The target is a helix-turn-helix domain-containing protein from Enterococcus cecorum.

Target sequence: MDKKAIGERIRLIRLSKGMTLEEFGKLFNTSKGIISRWENGEGLPRPERLVRLSEISGKSVEYILYGK

Starting nanobody, numbered sequentially along the chain: QVQLQESGGGLVQPGGSLRLSCAASGLFSSIKYAGWFRQAPGKEREFVAMISSSSGITDYADSVKGRFTISRDNGKNTVYLQMDSLKPEDTAVYYCAASTTNTGFRPNSGGGASWGQGTQVTVSS

Modelled complex:
């Protein structure tokens, strides 16, 4: 898995919605610091948060993980 | 600071094509993310397409996927939106946006965001 590419796709989802790191973090009940780590490829969201990202964005989990 | 100027809008029949251009002046190499948004009368501004400068990864709104293509030409400091198979629902003012940071495109998001003035696209028979 390419954590940097995954992080970039997560960042593009947030930017496309016009959200700050803090606003985006609120969608997951988490801090802006955790969102920043995801976007920088410093950790992957847990499976339940990947499902949440998919629901919010309309992107498949497969797209988020692999860029299909 | 980056200044953005859109061009290429116009009136086109359904099924037609247009190519929008977004010319950037100033610190083009500082742009990390570039994108297109649109706003129809009485509606909120909505995301259309985005491209990362460093990775080239793109993202599209579902409503335009497969019909629209975003690209960059670093030699011309320009971001493009190729719009094919246009529909009346695509009628809107199209805005180019660029960010020199990872914090967003909102005008008050930390001073890294720039927006063009918009170019009108009208799809009508």

All structures and binding effects described here are computed predictions, and none has been measured.

## Round 1: S52Y

The starting nanobody is the first incumbent, the design each edit must beat. Its S52, in CDR2, hydrogen-bonds to target E8. What does S52Y do?

Result: The edit is predicted to weaken binding greatly and is dropped. The binder can no longer be placed reliably on the target, perhaps because a tyrosine ring cannot fit where the small serine sits.

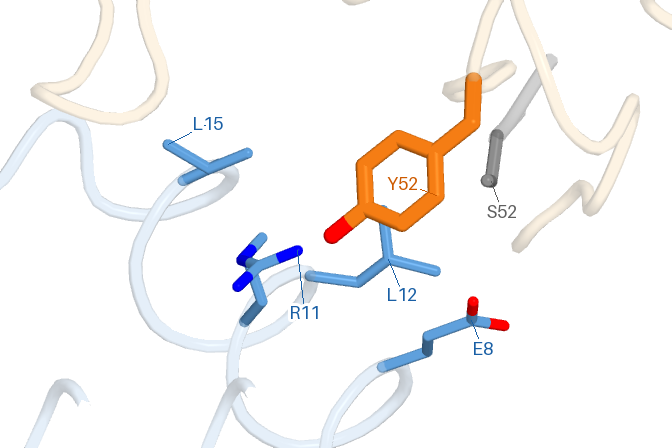
S52Y is shown with target E8, R11, L12 and L15, with the old side chain in gray, the new one in orange and target residues in blue. Here and below, any dashes link polar atoms that lie close in one sampled model; the discussion ignores those that don't recur across predictions.

## Round 2: S52G

S52G removes the same serine's side chain, including the hydroxyl that bonds to target E8. How does the binder fare?

Result: Predicted binding is about the same, and the incumbent stays. G52 only grazes target E8, while binder S55 now rests against that glutamate. The S52 hydrogen bond seems dispensable, possibly because other binder residues also engage E8.

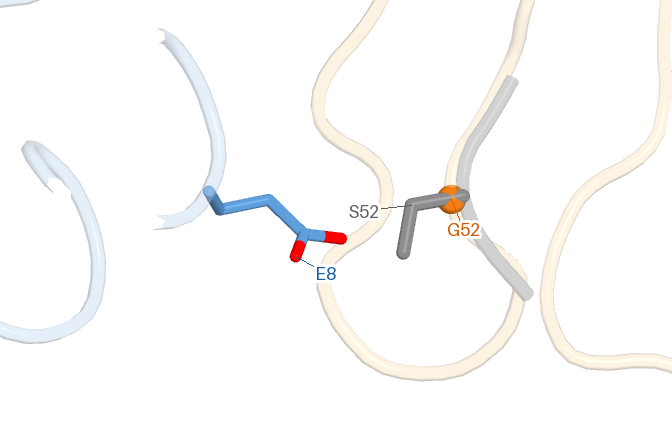
S52G is shown beside target E8.

## Round 3: M50Y

Binder M50, in CDR2, lies against L12, L15 and S16 on a target helix. What happens when M50Y puts an aromatic ring there?

Result: A large weakening of binding is predicted, so M50 stays. No dependable bound arrangement emerges. A flexible methionine can probably mold itself to the target leucines in a way that a broad, rigid tyrosine cannot.

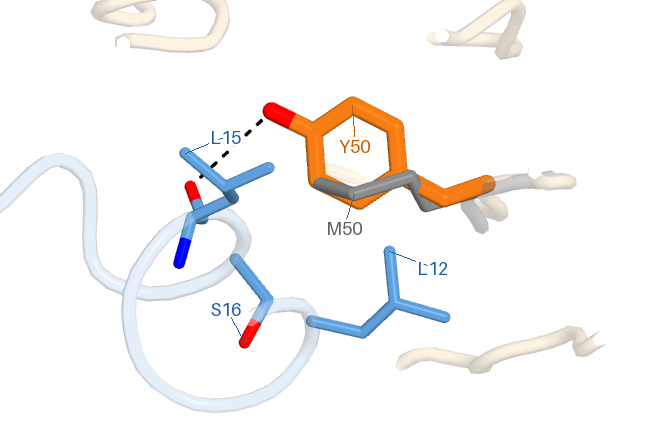
M50Y is shown with target L12, L15 and S16.

## Round 4: M50H

M50H offers a smaller, more polar ring in place of the methionine touching target L12, L15 and S16. How does it compare?

Result: Histidine is predicted to weaken binding and is not kept. The binder's position is again uncertain. A polar, inflexible ring is likely a poor partner for this largely hydrophobic patch.

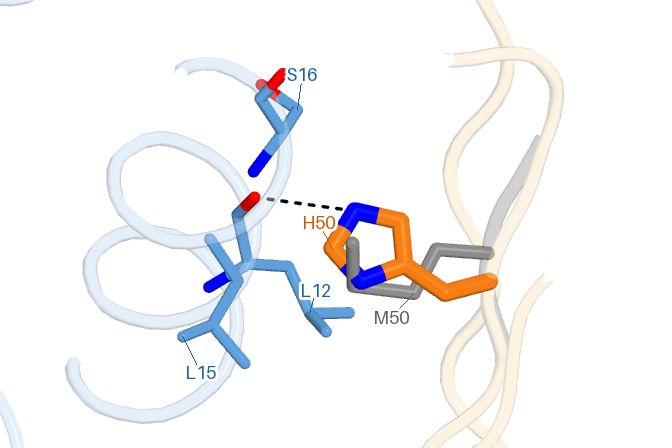
M50H appears beside target L12, L15 and S16.

## Round 5: N102E

In CDR3, N102 leans on target R11 and hydrogen-bonds through its backbone to target R14. What follows when N102E brings a negative charge near these arginines?

Result: Predicted binding hardly changes, and the incumbent stands. E102 keeps both contacts but forms no salt bridge. Elsewhere, binder S55 settles against target E8, and binder M50 loses touch with target S16. The backbone bond presumably survives because it needs no particular side chain.

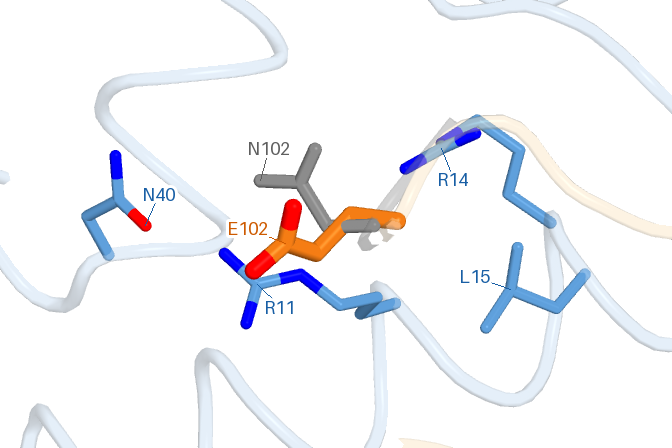
N102E is shown with target R11, R14, L15 and N40.

## Round 6: I57S

Binder I57, in CDR2, covers target A5, E8 and L12. What is the effect of I57S, which makes it small and polar?

Result: Binding is predicted to weaken, so I57 is retained. The variant has no well-defined placement on the target. Serine probably lacks the hydrocarbon surface needed to cover this stretch of helix.

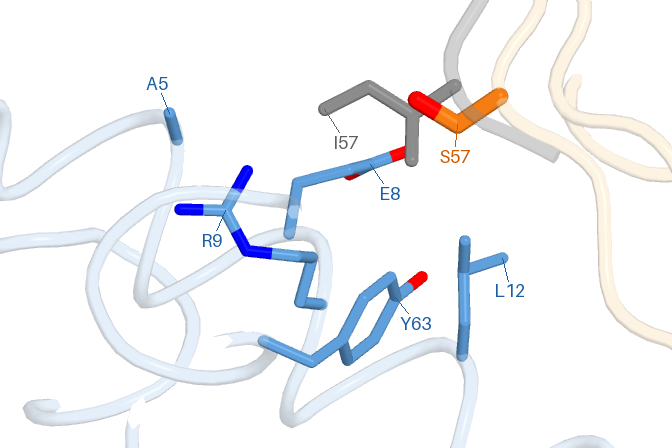
I57S is shown with target A5, E8, R9, L12 and Y63.

## Round 7: M50F

M50F sets a wholly nonpolar ring where methionine meets target L12, L15 and S16. Which way, if any, does binding move?

Result: The edit is predicted to weaken binding and is discarded. It yields no trustworthy model of the complex. Since tyrosine, histidine and phenylalanine all fall short, ring shape is a likelier obstacle than polarity alone.

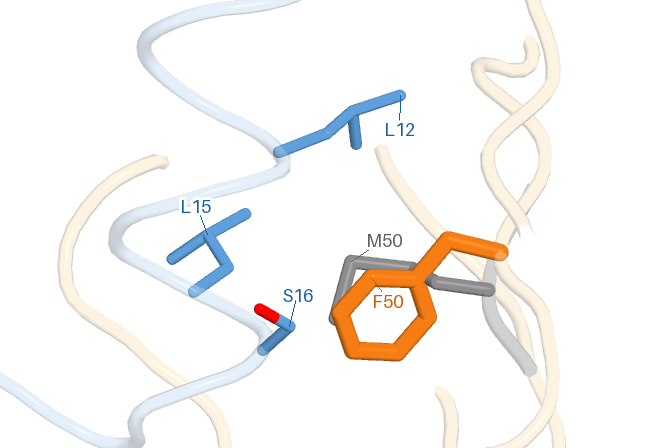
M50F is drawn with target L12, L15 and S16.

## Round 8: F105V

Binder F105, in CDR3, only brushes target L15. What comes of shrinking it with F105V?

Result: Weaker binding is predicted, and F105 stays. V105 makes no lasting contact with the target, and binder M50 loses its contact with target S16. Valine may be too short to reach L15, or its branching near the backbone may alter the loop.

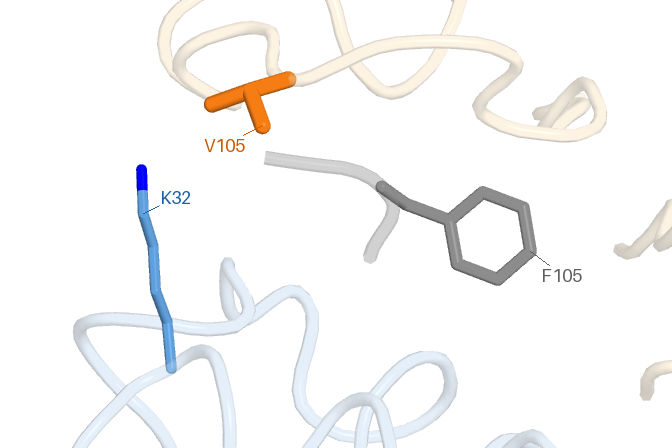
F105V is shown with target K32, with the old binder laid onto the new pose.

## Round 9: N102D

Binder N102 touches target R11 and makes a backbone hydrogen bond to target R14. What does N102D do by adding charge while keeping nearly the same shape?

Result: Predicted binding is essentially unchanged, leaving the incumbent in place. D102 makes the same contacts as asparagine. With neither acid forming a salt bridge, merely being near the arginines appears to bring no benefit.

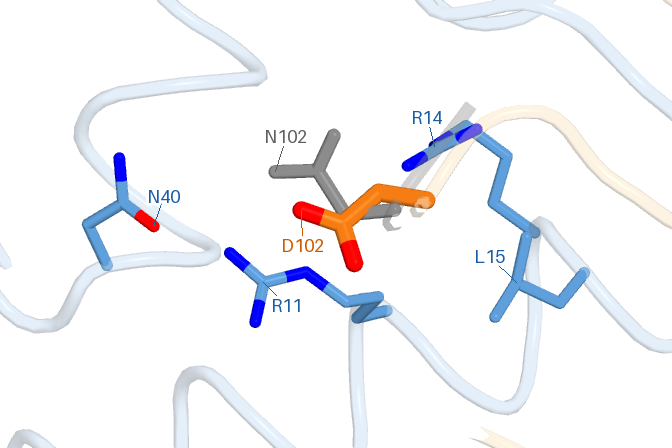
N102D is shown with target R11, R14, L15 and N40.

## Round 10: Y33R

In CDR1, Y33 hydrogen-bonds to target E8 and R11 and nestles against target R11, L12 and L15. How does Y33R fare?

Result: It is predicted to weaken binding sharply and is rejected. No reliable bound position is found. Although arginine could in principle pair with target E8, it probably sacrifices the ring's fit against the leucines while putting positive charge beside target R11.

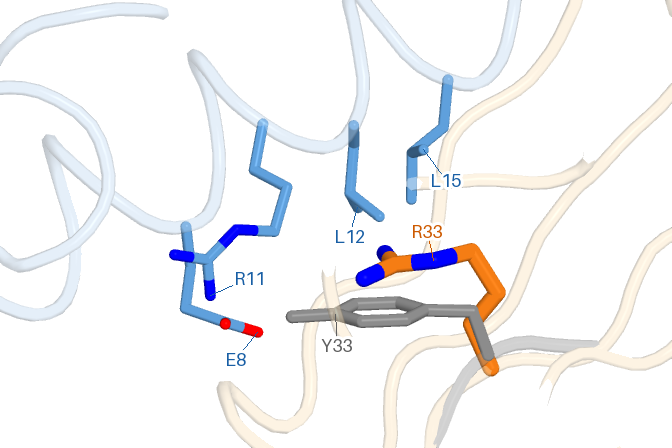
Y33R is shown with target E8, R11, L12 and L15, with the variant laid onto the earlier design's pose.

## Round 11: G104Y

Binder G104, in CDR3, has only a glancing contact with target L15. What happens when G104Y gives it a large side chain?

Result: The edit is predicted to strengthen binding, and this variant becomes the incumbent. Y104 lies against T20 in a target loop, although binder M50 loses contact with target S16. The ring likely helps by covering surface that glycine cannot reach.

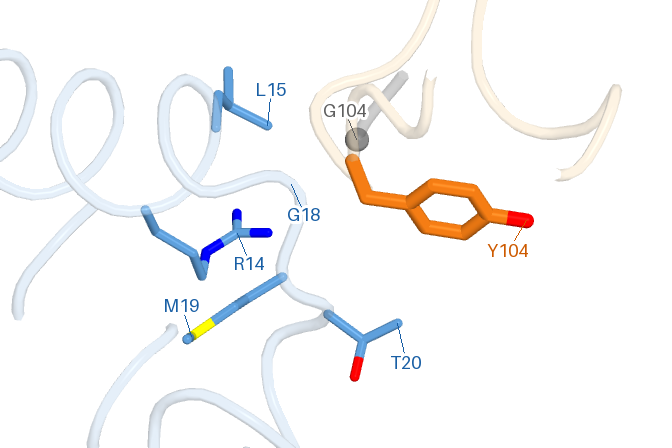
G104Y is shown with target R14, L15, G18, M19 and T20.

## Round 12: Y33R/S55W/N102G/R106Q

In the incumbent, Y33 engages target E8, R11, L12 and L15, and S55 in CDR2 hydrogen-bonds to target E8. N102 contacts target R11 and R14, while R106 in CDR3 bonds to the backbone of target G18 and forms a salt bridge with target E23. What does Y33R/S55W/N102G/R106Q do?

Result: Predicted binding weakens greatly, and none of the edits is kept. The complex is too uncertain to assign contacts. Y33R, already damaging alone, could account for the loss, so the other edits cannot be judged individually.

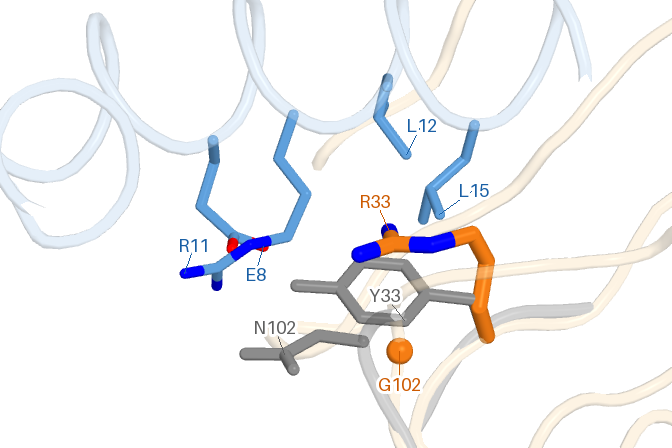
Y33R and N102G are shown with target E8, R11, L12 and L15, with the variant laid onto the earlier design's pose.

## Round 13: M50L

Binder M50 now touches target L12 and L15. What is the effect of M50L, which substitutes a branched aliphatic side chain?

Result: Leucine is predicted to strengthen binding and joins Y104 in the new incumbent. L50 contacts target S16 as well as L12 and L15. Binder Y104 gains contact with target M19, while binder R106 stops resting on target G18 but keeps its hydrogen bond there. Leucine plausibly supplies a compact hydrophobic shape that fits better than methionine or a ring.

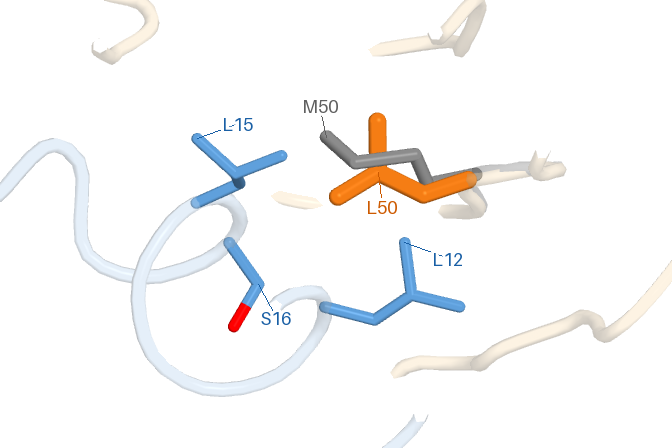
M50L is shown with target L12, L15 and S16.

## Round 14: L50M/Y104G/R106N/G111S

Binder L50 meets target L12, L15 and S16, and Y104 lies along target G18, M19 and T20. Binder R106 bonds to target G18 and E23, whereas G111 in CDR3 has no consistent target contact. How does L50M/Y104G/R106N/G111S compare?

Result: The combination is predicted to weaken binding by a wide margin, so the incumbent holds. M50 misses target S16, G104 only skims target R14 and L15, and S111 finds no stable partner. N106 scarcely reaches target G18 and lacks the salt bridge to E23. Undoing two helpful edits probably explains part of the loss, and the share due to R106N is not isolated.

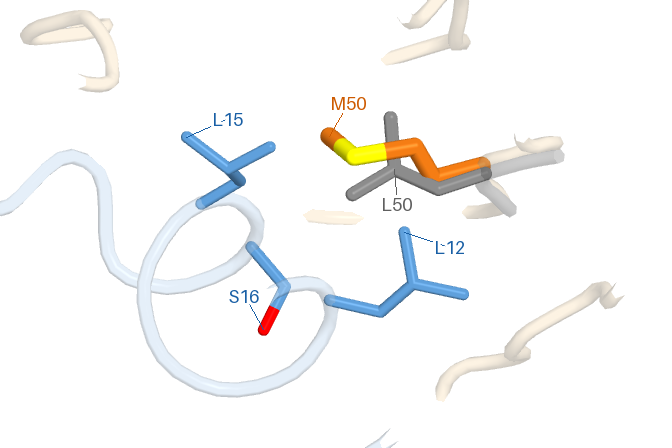
L50M is shown with target L12, L15 and S16.

## Round 15: N102P

Binder N102 still rests on target R11, with its backbone bonded to target R14. What happens when N102P constrains that backbone?

Result: Binding is predicted to weaken, and the incumbent is unchanged. P102 preserves both interactions, so the contacts do not explain the decline.

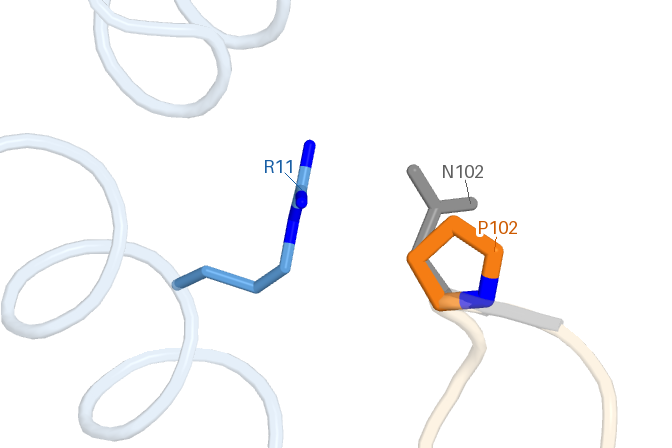
N102P is shown beside target R11.

## Round 16: S53M/N102P/T103Y/F105L

Binder S53, in CDR2, has no regular target contact. In CDR3, N102 touches target R11, the backbones of N102 and T103 bond to target R14, and F105 now sits against target L15. What does S53M/N102P/T103Y/F105L do?

Result: Together the edits are predicted to strengthen binding, and all enter the incumbent. Y103 keeps its backbone bond and adds contact with target L21. P102 and L105 retain their predecessors' contacts, M53 makes no persistent contact, and binder Y104 loses touch with target M19. The added surface at L21 may contribute, but no single edit can be credited. Since N102P is unfavorable alone, its companions apparently offset or remove its cost.

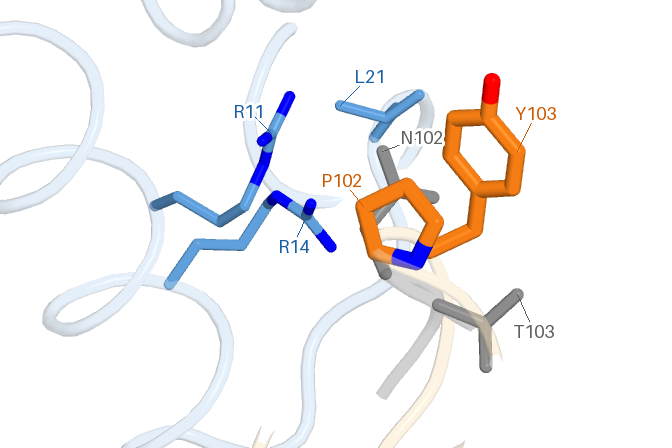
N102P and T103Y are shown with target R11, R14 and L21.

## What the predictions favor

The best design carries M50L/S53M/N102P/T103Y/G104Y/F105L and is predicted to bind far more strongly than the starting nanobody, with a confidently modelled interface.

Final sequence: QVQLQESGGGLVQPGGSLRLSCAASGLFSSIKYAGWFRQAPGKEREFVALISMSSGITDYADSVKGRFTISRDNGKNTVYLQMDSLKPEDTAVYYCAASTTPYYLRPNSGGGASWGQGTQVTVSS

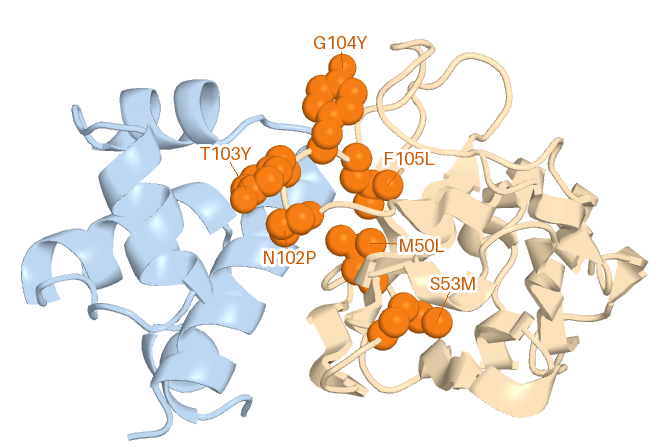
The whole final complex is shown with the target in pale blue, the binder in pale orange and the side chains that differ from the start as orange spheres.

The predictions favor a binder that covers target L12 and L15 with closely fitting hydrophobic groups. On the binder, that means leucine at 50 and tyrosine at 33, which also hydrogen-bonds to target E8 and R11, with isoleucine at 57 farther along the same helix. Polar contacts surround this core. Binder S52 and S55 bond to target E8, although glycine is tolerated at 52. Binder D59 and D62, neither tested by an edit, form salt bridges with target K59.

In CDR3, the favored design holds target R14 through the backbone at 102 and 103 and places a tyrosine at 104 against target T20. It also sets Y103 on target L21 and L105 on target L15, both supported only as part of a combination, and keeps R106 to reach target G18 and E23.

Negative charge at binder position 102 brings no predicted gain. The predictions argue against rings at 50, a bulky tyrosine at 52, arginine at 33, serine at 57, valine at 105 and proline at 102 as a lone edit.